Substitutions in an antibody Fv against a GatB/YqeY domain protein

An arginine flanked by lysines marked the helical site at which an antibody Fv was modelled on a GatB/YqeY domain-containing protein from Coriobacteriia. All structures and binding outcomes here were predicted by computation, and none came from an experiment.

Target, possibly one domain of the full protein: EVTAQIKRTLKQTNETLEMSEKVGNNAERTENLREQVAVLESLLPQQVSGDELVALVEKTIAELGATSKKDMGRVMGALTAATNGNFDKPAAAKEVGSRLS

Starting Fv: VH: EVQLQESGPSLVKPSQTLSLTCSVTGDSITSDIWSWIRKFPGNKLEYMGYISRSGTTYYHPSLKSRISITRDTSKNQYYLQLNSVTTEDTATYYCARDDFEYWGQGTSVTVSS VL: DIVLTQSPATLSVTPGDSVSLSCRASQSVYDYLHWYQQKSHESPRLLIKYANERASGIPSRFSGSGSGTDFTLSINSVETEDFGMYFCQQQFESLDTFGGGTKLEIK

Predicted structure:
Amino acid sequence: EVTAQIKRTLKQTNETLEMSEKVGNNAERTENLREQVAVLESLLPQQVSGDELVALVEKTIAELGATSKKDMGRVMGALTAATNGNFDKPAAAKEVGSRLS
Amino acid sequence: EVQLQESGPSLVKPSQTLSLTCSVTGDSITSDIWSWIRKFPGNKLEYMGYISRSGTTYYHPSLKSRISITRDTSKNQYYLQLNSVTTEDTATYYCARDDFEYWGQGTSVTVSS
Amino acid sequence: DIVLTQSPATLSVTPGDSVSLSCRASQSVYDYLHWYQQKSHESPRLLIKYANERASGIPSRFSGSGSGTDFTLSINSVETEDFGMYFCQQQFESLDTFGGGTKLEIK
Repeated sequence: EVTAQIKRTLKQTNETLEMSEKVGNNAERTENLREQVAVLESLLPQQVSGDELVALVEKTIAELGATSKKDMGRVMGALTAATNGNFDKPAAAKEVGSRLS
Repeated sequence: EVQLQESGPSLVKPSQTLSLTCSVTGDSITSDIWSWIRKFPGNKLEYMGYISRSGTTYYHPSLKSRISITRDTSKNQYYLQLNSVTTEDTATYYCARDDFEYWGQGTSVTVSS
Repeated sequence: DIVLTQSPATLSVTPGDSVSLSCRASQSVYDYLHWYQQKSHESPRLLIKYANERASGIPSRFSGSGSGTDFTLSINSVETEDFGMYFCQQQFESLDTFGGGTKLEIK
């Protein structure tokens, strides 16, 4: 519930920021909106991405003994379980695909 | 040639545990991922779960509290255990290699008083 | 869960007709979509893997196409042994899901 309120506020704040950037007549207001967005984003769970994702992919492949393209769904599913679905799925699919022949 | 064969009871009473064995020949069960699938009356297929090359398991969320998949690498067998069955668990149960090129023949299980 | 919707539910044809069966995914499964045939009292038989690769021993009259969310199984000149159920399956995410099937039956 608190998370949903934060997401709604973030959506509204981003819409206001986009309008403020588009109009371009108040740089102080635009920067304050950017700061508000950053604060709101910091209150939400971060998705697993970047180097953390790469490490998790390597660990998951090793744990499953994954070796080829046929194992893609099992690796992706284990990543889902490990992160409760909160990971950069396209980046993970690319990383897994590059490691599985 | 890889072959899989299910074995176990064809009739189980409600609230009991369904236990099935999949015997694998022509491949080592530690060299691949192995699955259980079931087909309900009305031709609906449900993926139940797998056991990985390392022995790690994954289960369908709706079954997670009742299902166990295990293996015995010395016998080249893996197993399905489904606890607290109801008539809704009546189905044909298949074991399969997880690329689904090889399936067992299927074993029909009826849950009935 | 990724939902696979197969259409039509039943397809009545005469041997020799060419047909297409549809499978639509609720979100992208890339090319991790497989097709199976299942005749009465038999185990499923893998026909097409990864959207368009025929499995070993599958006649060339079977072909698959599509990617992402929209997939098609085509049978060129249906033969009498082809009647039965056809299922699609996605294997991109942890929980494999199957479509509800299309029954191919003789007209």

Binder residues are marked HC (heavy chain) or LC (light chain), and unmarked numbered residues belong to the target. Numbering runs sequentially along each chain and follows no antibody scheme.

In the starting model, the target's Arg74 formed salt bridges with HC Asp98 and LC Asp96 and lay against HC Tyr47 and HC Tyr50. Lys70 paired with HC Asp32 and HC Asp99, Lys69 with LC Asp31, and Lys89 with LC Glu93. Nearby, Met72, Met76 and Ala93 offered a nonpolar surface. Each variant was made from the best design so far, called the reference, and compared with it.

In terms of predicted binding, LC Asp96Glu was a step backward from the reference. The aspartate in CDR-L3 had formed a salt bridge with Arg74, and the glutamate variant could not be placed reliably on the target. Since the charge was unchanged, the extra methylene may have put the carboxylate where it fitted less well.

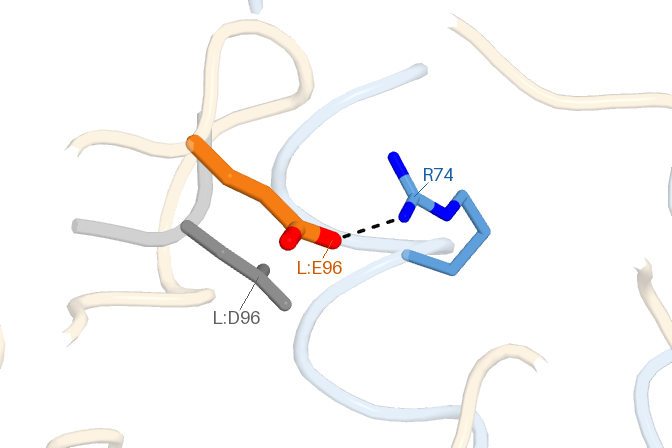
LC Asp96Glu beside Arg74, with the old side chain in gray, the new one in orange and the target in blue. Throughout, dashed lines are the polar contacts of just the one model drawn; the discussion ignores those that don't recur across predictions.

Benchmarked against the reference, the HC Ser52Asp variant ranked higher for predicted binding and became the new reference. The serine in CDR-H2 had grazed Leu64, whereas the aspartate grazed Arg74. Elsewhere, HC Tyr47 lost its hydrogen bond to Arg74, and HC Arg53 gave up a hydrogen bond to the Gly65 backbone and a salt bridge with Asp71, ending up near the like charge of Arg74. These contacts did not explain the gain, although an added acid may have suited such positive surroundings.

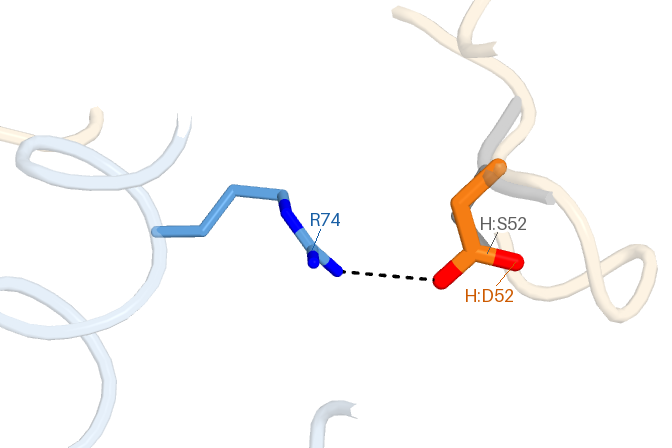
HC Ser52Asp near Arg74, with the previous binder superimposed on the new pose.

Incorporating LC Phe92Ala was predicted to reduce affinity sharply. The phenylalanine in CDR-L3 had rested against Met72, Met76, Lys89 and Ala93, and with alanine no dependable binding mode emerged. A methyl group probably could not cover the nonpolar patch that the ring had buried.

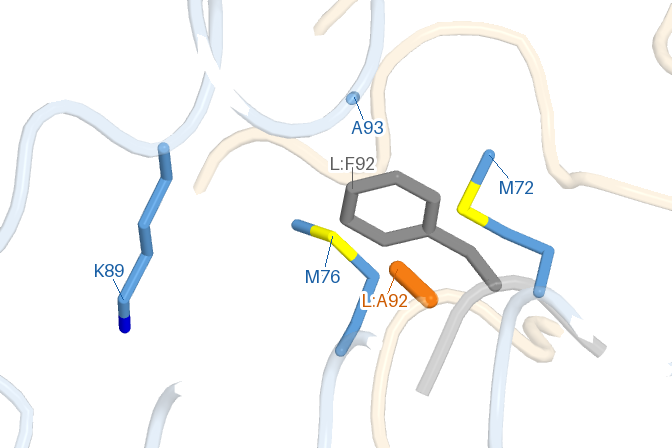
LC Phe92Ala with Met72, Met76, Lys89 and Ala93.

With LC Tyr30Phe, the modelled complex seemed about as tightly bound, and the reference stood. The tyrosine in CDR-L1 had contacted Ala93, and the phenylalanine contacted both Pro90 and Ala93. Either ring apparently served on this surface, with little contribution from the hydroxyl.

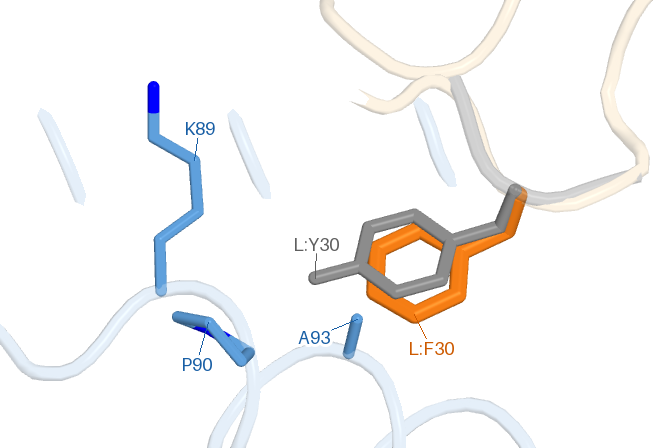
LC Tyr30Phe with Lys89, Pro90 and Ala93.

For computed binding, HC Ile33His was a large step backward. The isoleucine in CDR-H1 had packed against Arg74, while the histidine variant had no trustworthy pose. An imidazole is wider and more polar than isoleucine's branched hydrocarbon, and it may have fitted poorly beside the arginine.

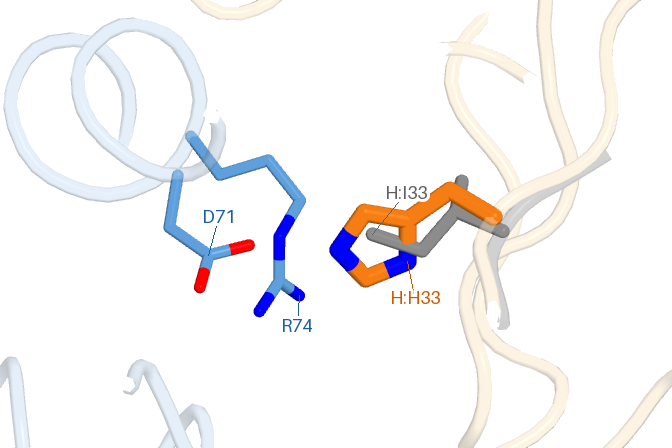
HC Ile33His near Asp71 and Arg74, with the variant superimposed on the earlier design's pose.

Set against the reference, the HC Asp32Ser variant ranked lower for predicted binding. This CDR-H1 aspartate had made a salt bridge with Lys70, which a neutral serine cannot do. The variant's placement was uncertain, however, so the loss could not be pinned on the missing charge rather than on some effect of serine itself.

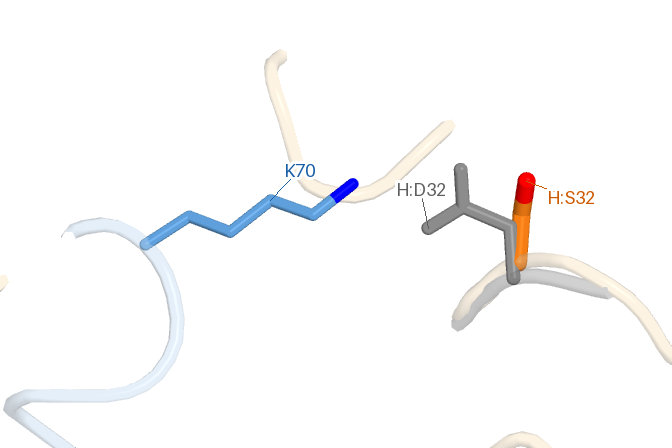
HC Asp32Ser near Lys70, with the variant overlaid on the earlier design's pose.

Incorporating HC Asp32Trp was expected to reduce affinity greatly. It replaced the same partner of Lys70 with a bulky indole, and no convincing complex resulted. Crowding of the loop or the interface was a plausible reason for a larger penalty than serine had incurred.

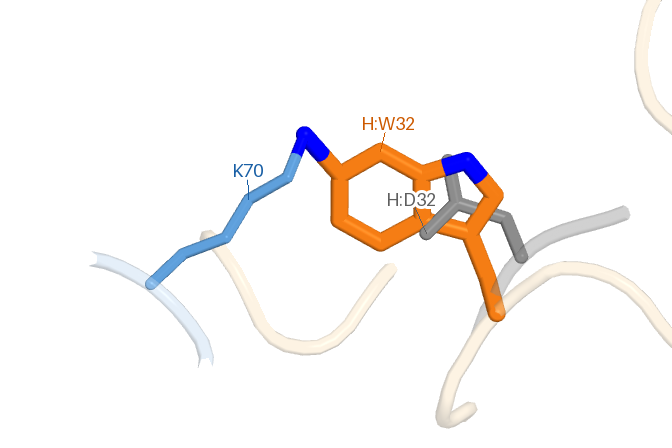
HC Asp32Trp beside Lys70.

With LC Asp31Glu, the complex seemed more tightly bound in the prediction, and the substitution was carried forward. Both acids at this CDR-L1 position formed a salt bridge with Lys69, so the gain involved no new partner. Glutamate's longer reach may have allowed the same pair to form with better geometry.

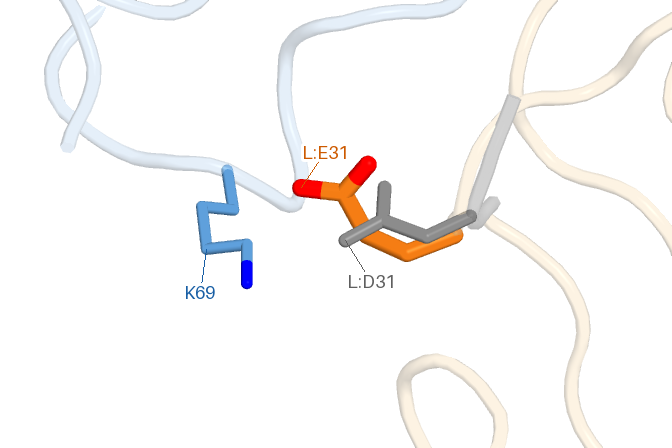
LC Asp31Glu beside Lys69.

In terms of predicted binding, LC Ser94Gln was an improvement over the reference and was retained. The serine in CDR-L3 had shared a backbone-to-backbone hydrogen bond with Gly73. Glutamine kept that bond and also lay against Gly73 and Gly77, although LC Gln91 lost its own backbone bond to Gly73. Glycines one turn apart leave an open patch on a helix, and the longer side chain probably helped by covering it.

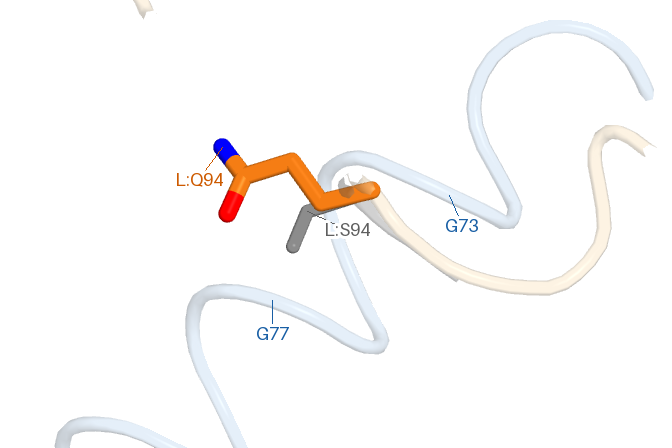
LC Ser94Gln with Gly73 and Gly77.

Compared with this reference, the LC Tyr50Pro variant ranked far lower for computed binding. The tyrosine in CDR-L2 had leaned on Lys69 and hydrogen-bonded to the backbone of Lys70, and proline kept only the contact with Lys69. The salt bridge from LC Glu53 to Lys69 also disappeared, as did the packing of LC Gln94 on Gly73, while HC Asp99 settled against Lys70. Proline cannot donate a hydrogen bond, and its constrained backbone may also have disturbed the loop.

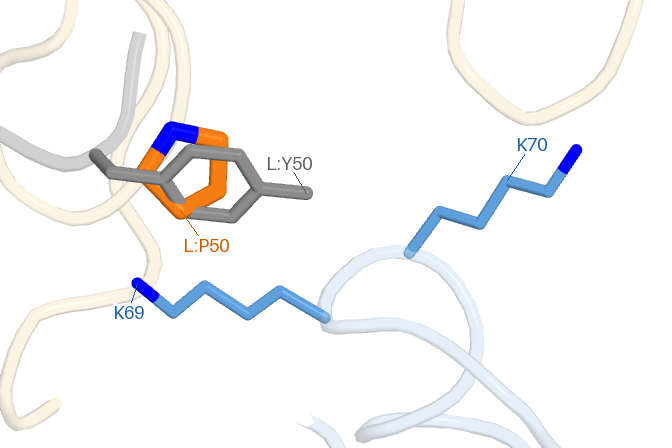
LC Tyr50Pro with Lys69 and Lys70.

Introducing HC Ile33Gln was predicted to weaken affinity severely. Glutamine exchanged the isoleucine's packing against Arg74 for a hydrogen bond to it, and LC Glu31 lost its salt bridge with Lys69. Together with the histidine result, this suggested that longer polar side chains suited the position poorly, even when they could bond to the arginine.

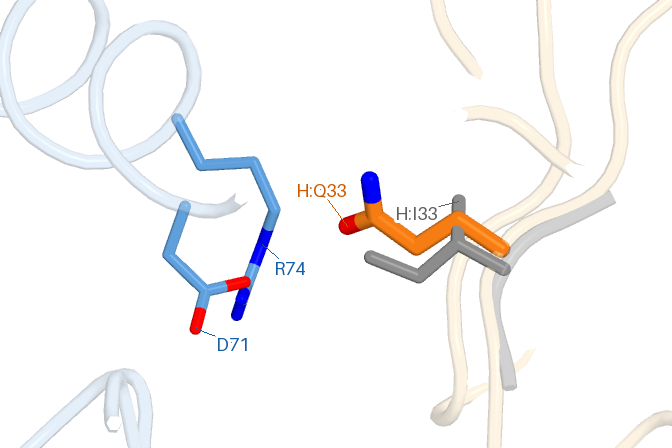
HC Ile33Gln with Asp71 and Arg74.

With LC Phe92Tyr, the modelled complex seemed more loosely bound. Tyrosine still covered Met72, Met76 and Ala93 but lacked the phenylalanine's contact with Lys89. LC Glu93 also lost its salt bridge to that lysine, and LC Gln94 no longer packed against Gly73. The added hydroxyl may have displaced Lys89 from a patch better served by a plain hydrocarbon ring.

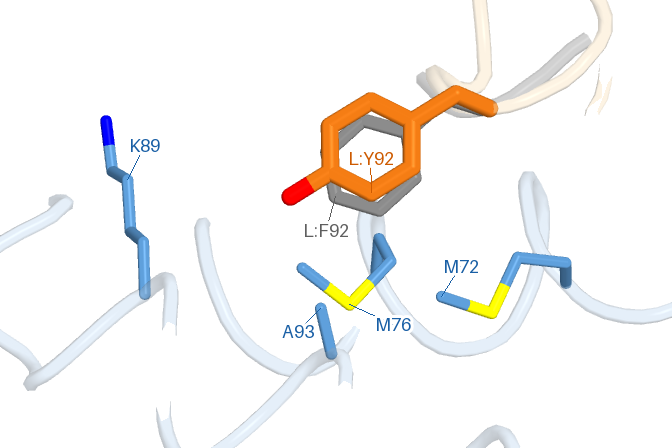
LC Phe92Tyr with Met72, Met76, Lys89 and Ala93.

For predicted binding, HC Asp32Gly was neither a gain nor a loss, and it was not adopted. Glycine gave up the salt bridge with Lys70 and made no lasting contact of its own. HC Asp98, however, now packed and paired with Lys70, while also approaching the like charge of Asp71, and LC Gln94 lost its packing on Gly73. The replacement salt bridge may have compensated. Why serine had fared worse was unclear, though glycine is more flexible and the two were tried on different references.

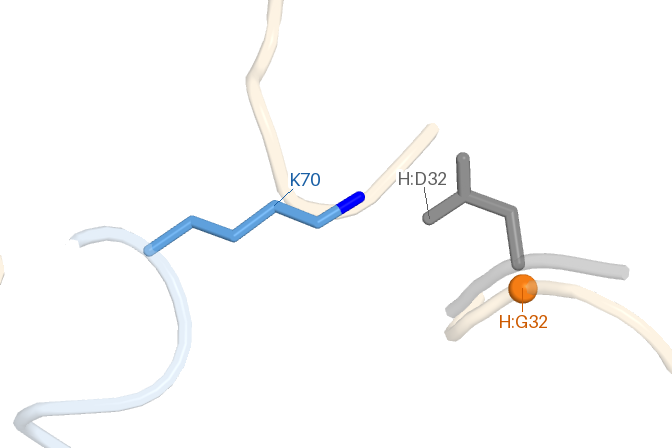
HC Asp32Gly beside Lys70.

Benchmarked against the reference, the LC Tyr32Trp variant ranked about equally for computed binding, so tyrosine stayed. Both rings at this CDR-L1 position lay against Lys69 and Met72, and tryptophan added a hydrogen bond to the Lys69 backbone. The shared aromatic packing appeared to matter more than the extra bond.

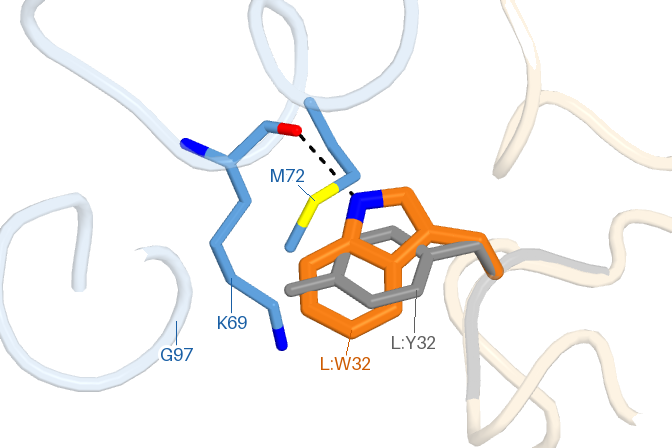
LC Tyr32Trp with Lys69, Met72 and Gly97.

Incorporating HC Tyr50Leu was predicted to cause a large drop in affinity. The tyrosine in CDR-H2 had rested on Arg74, whereas leucine kept no consistent contact with the target. LC Gln94 gained packing on Arg74 and lost it on Gly77, and the salt bridge between LC Glu31 and Lys69 broke. Aromatic faces interact well with arginine, and the shorter, aliphatic leucine probably could not stand in.

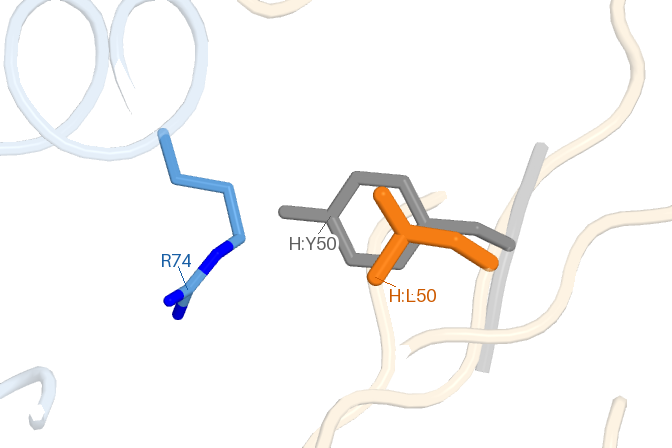
HC Tyr50Leu beside Arg74.

With HC Ile33Thr, the predicted complex seemed roughly as tightly bound, and isoleucine was kept. Threonine only brushed Arg74, where isoleucine had packed against it. HC Arg53 was no longer close to the like charge of Lys70, which may have offset both the lighter contact and the loss of LC Gln94 packing on Gly73. Threonine branches at the beta carbon, as isoleucine does and histidine and glutamine do not, so compact shape seemed more important here than polarity.

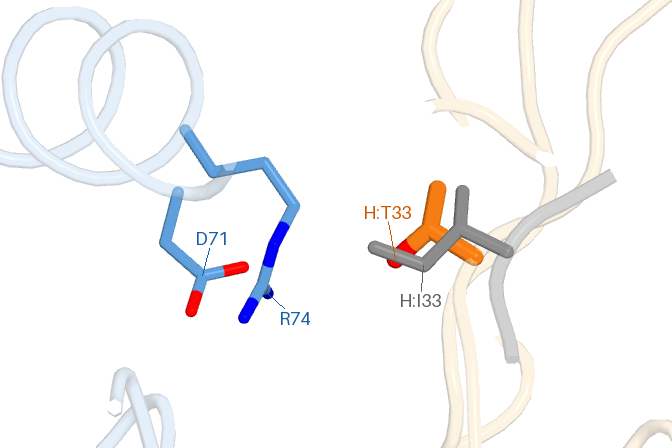
HC Ile33Thr with Asp71 and Arg74.

In terms of modelled binding, LC Tyr32Val was a major step backward. The tyrosine had lain across Lys69 and Met72, and the valine variant could not be positioned with confidence. Given that tryptophan was tolerated, valine was probably too small to span the two side chains.

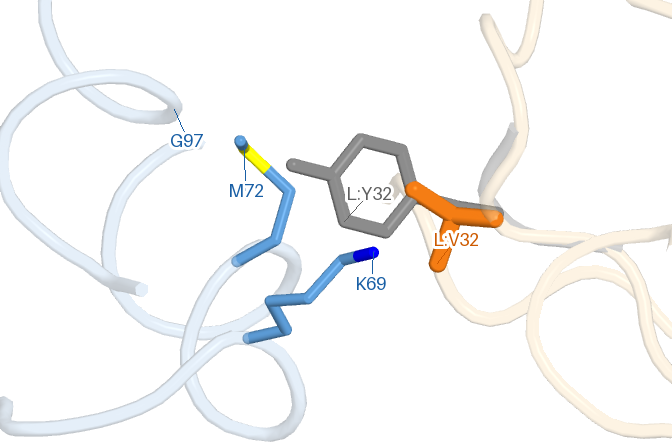
LC Tyr32Val with Lys69, Met72 and Gly97, the variant superimposed on the earlier design's pose.

Next to the reference, the HC Asp99Ala variant ranked about the same for predicted binding and was not carried forward. This CDR-H3 aspartate had paired with Lys70 in the starting model but made only glancing contact in the reference. Alanine packed against that lysine, and LC Gln27 gained a hydrogen bond to Lys89. By this stage the acid apparently contributed little.

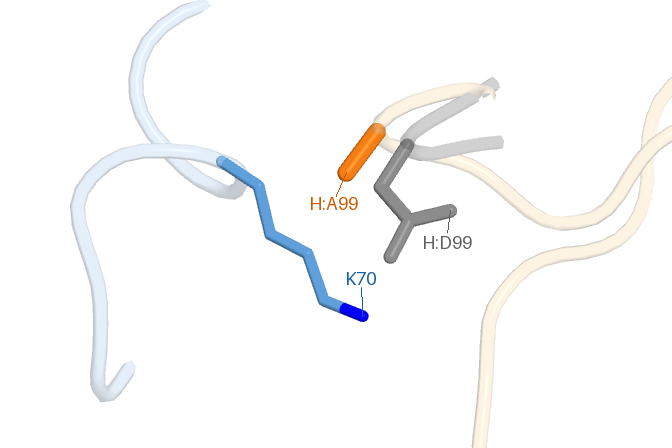
HC Asp99Ala beside Lys70.

The best design overall was HC Ser52Asp + LC Asp31Glu + LC Ser94Gln. It ranked far above the starting Fv for predicted binding, and its interface was modelled with confidence.

Final Fv: VH: EVQLQESGPSLVKPSQTLSLTCSVTGDSITSDIWSWIRKFPGNKLEYMGYIDRSGTTYYHPSLKSRISITRDTSKNQYYLQLNSVTTEDTATYYCARDDFEYWGQGTSVTVSS VL: DIVLTQSPATLSVTPGDSVSLSCRASQSVYEYLHWYQQKSHESPRLLIKYANERASGIPSRFSGSGSGTDFTLSINSVETEDFGMYFCQQQFEQLDTFGGGTKLEIK

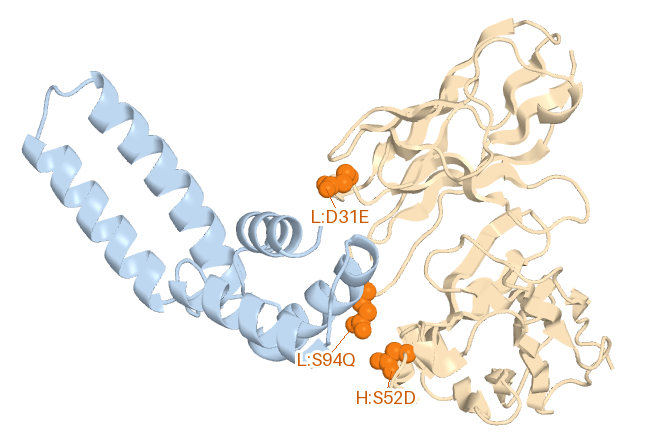
The whole final complex, with the target in pale blue, the binder in pale orange and the side chains of HC Ser52Asp + LC Asp31Glu + LC Ser94Gln as orange spheres.

Taken together, the predictions favored aromatic packing surrounded by acids. The interface rested on LC Phe92 over the methionine patch, a large ring at LC position 32 against Lys69 and Met72, and LC Tyr50 against Lys69 and the Lys70 backbone. Arg74 was best met by HC Tyr50 and a compact, beta-branched residue at HC position 33. Around this core, the predictions preferred glutamate at LC position 31 for Lys69, aspartate at HC position 52 near Arg74, and glutamine at LC position 94 over Gly73 and Gly77.

Acids had to be judged by position: the longer one was favored at LC position 31 and the shorter at LC position 96, while HC Asp99 could give way to alanine and HC Asp32 to glycine, though not to serine or tryptophan. The predictions argued against replacing the core rings with smaller aliphatic residues, adding a hydroxyl to LC Phe92, or putting histidine or glutamine at HC position 33. Against this target, they rewarded a side chain of the right shape and reach more reliably than an extra hydrogen bond.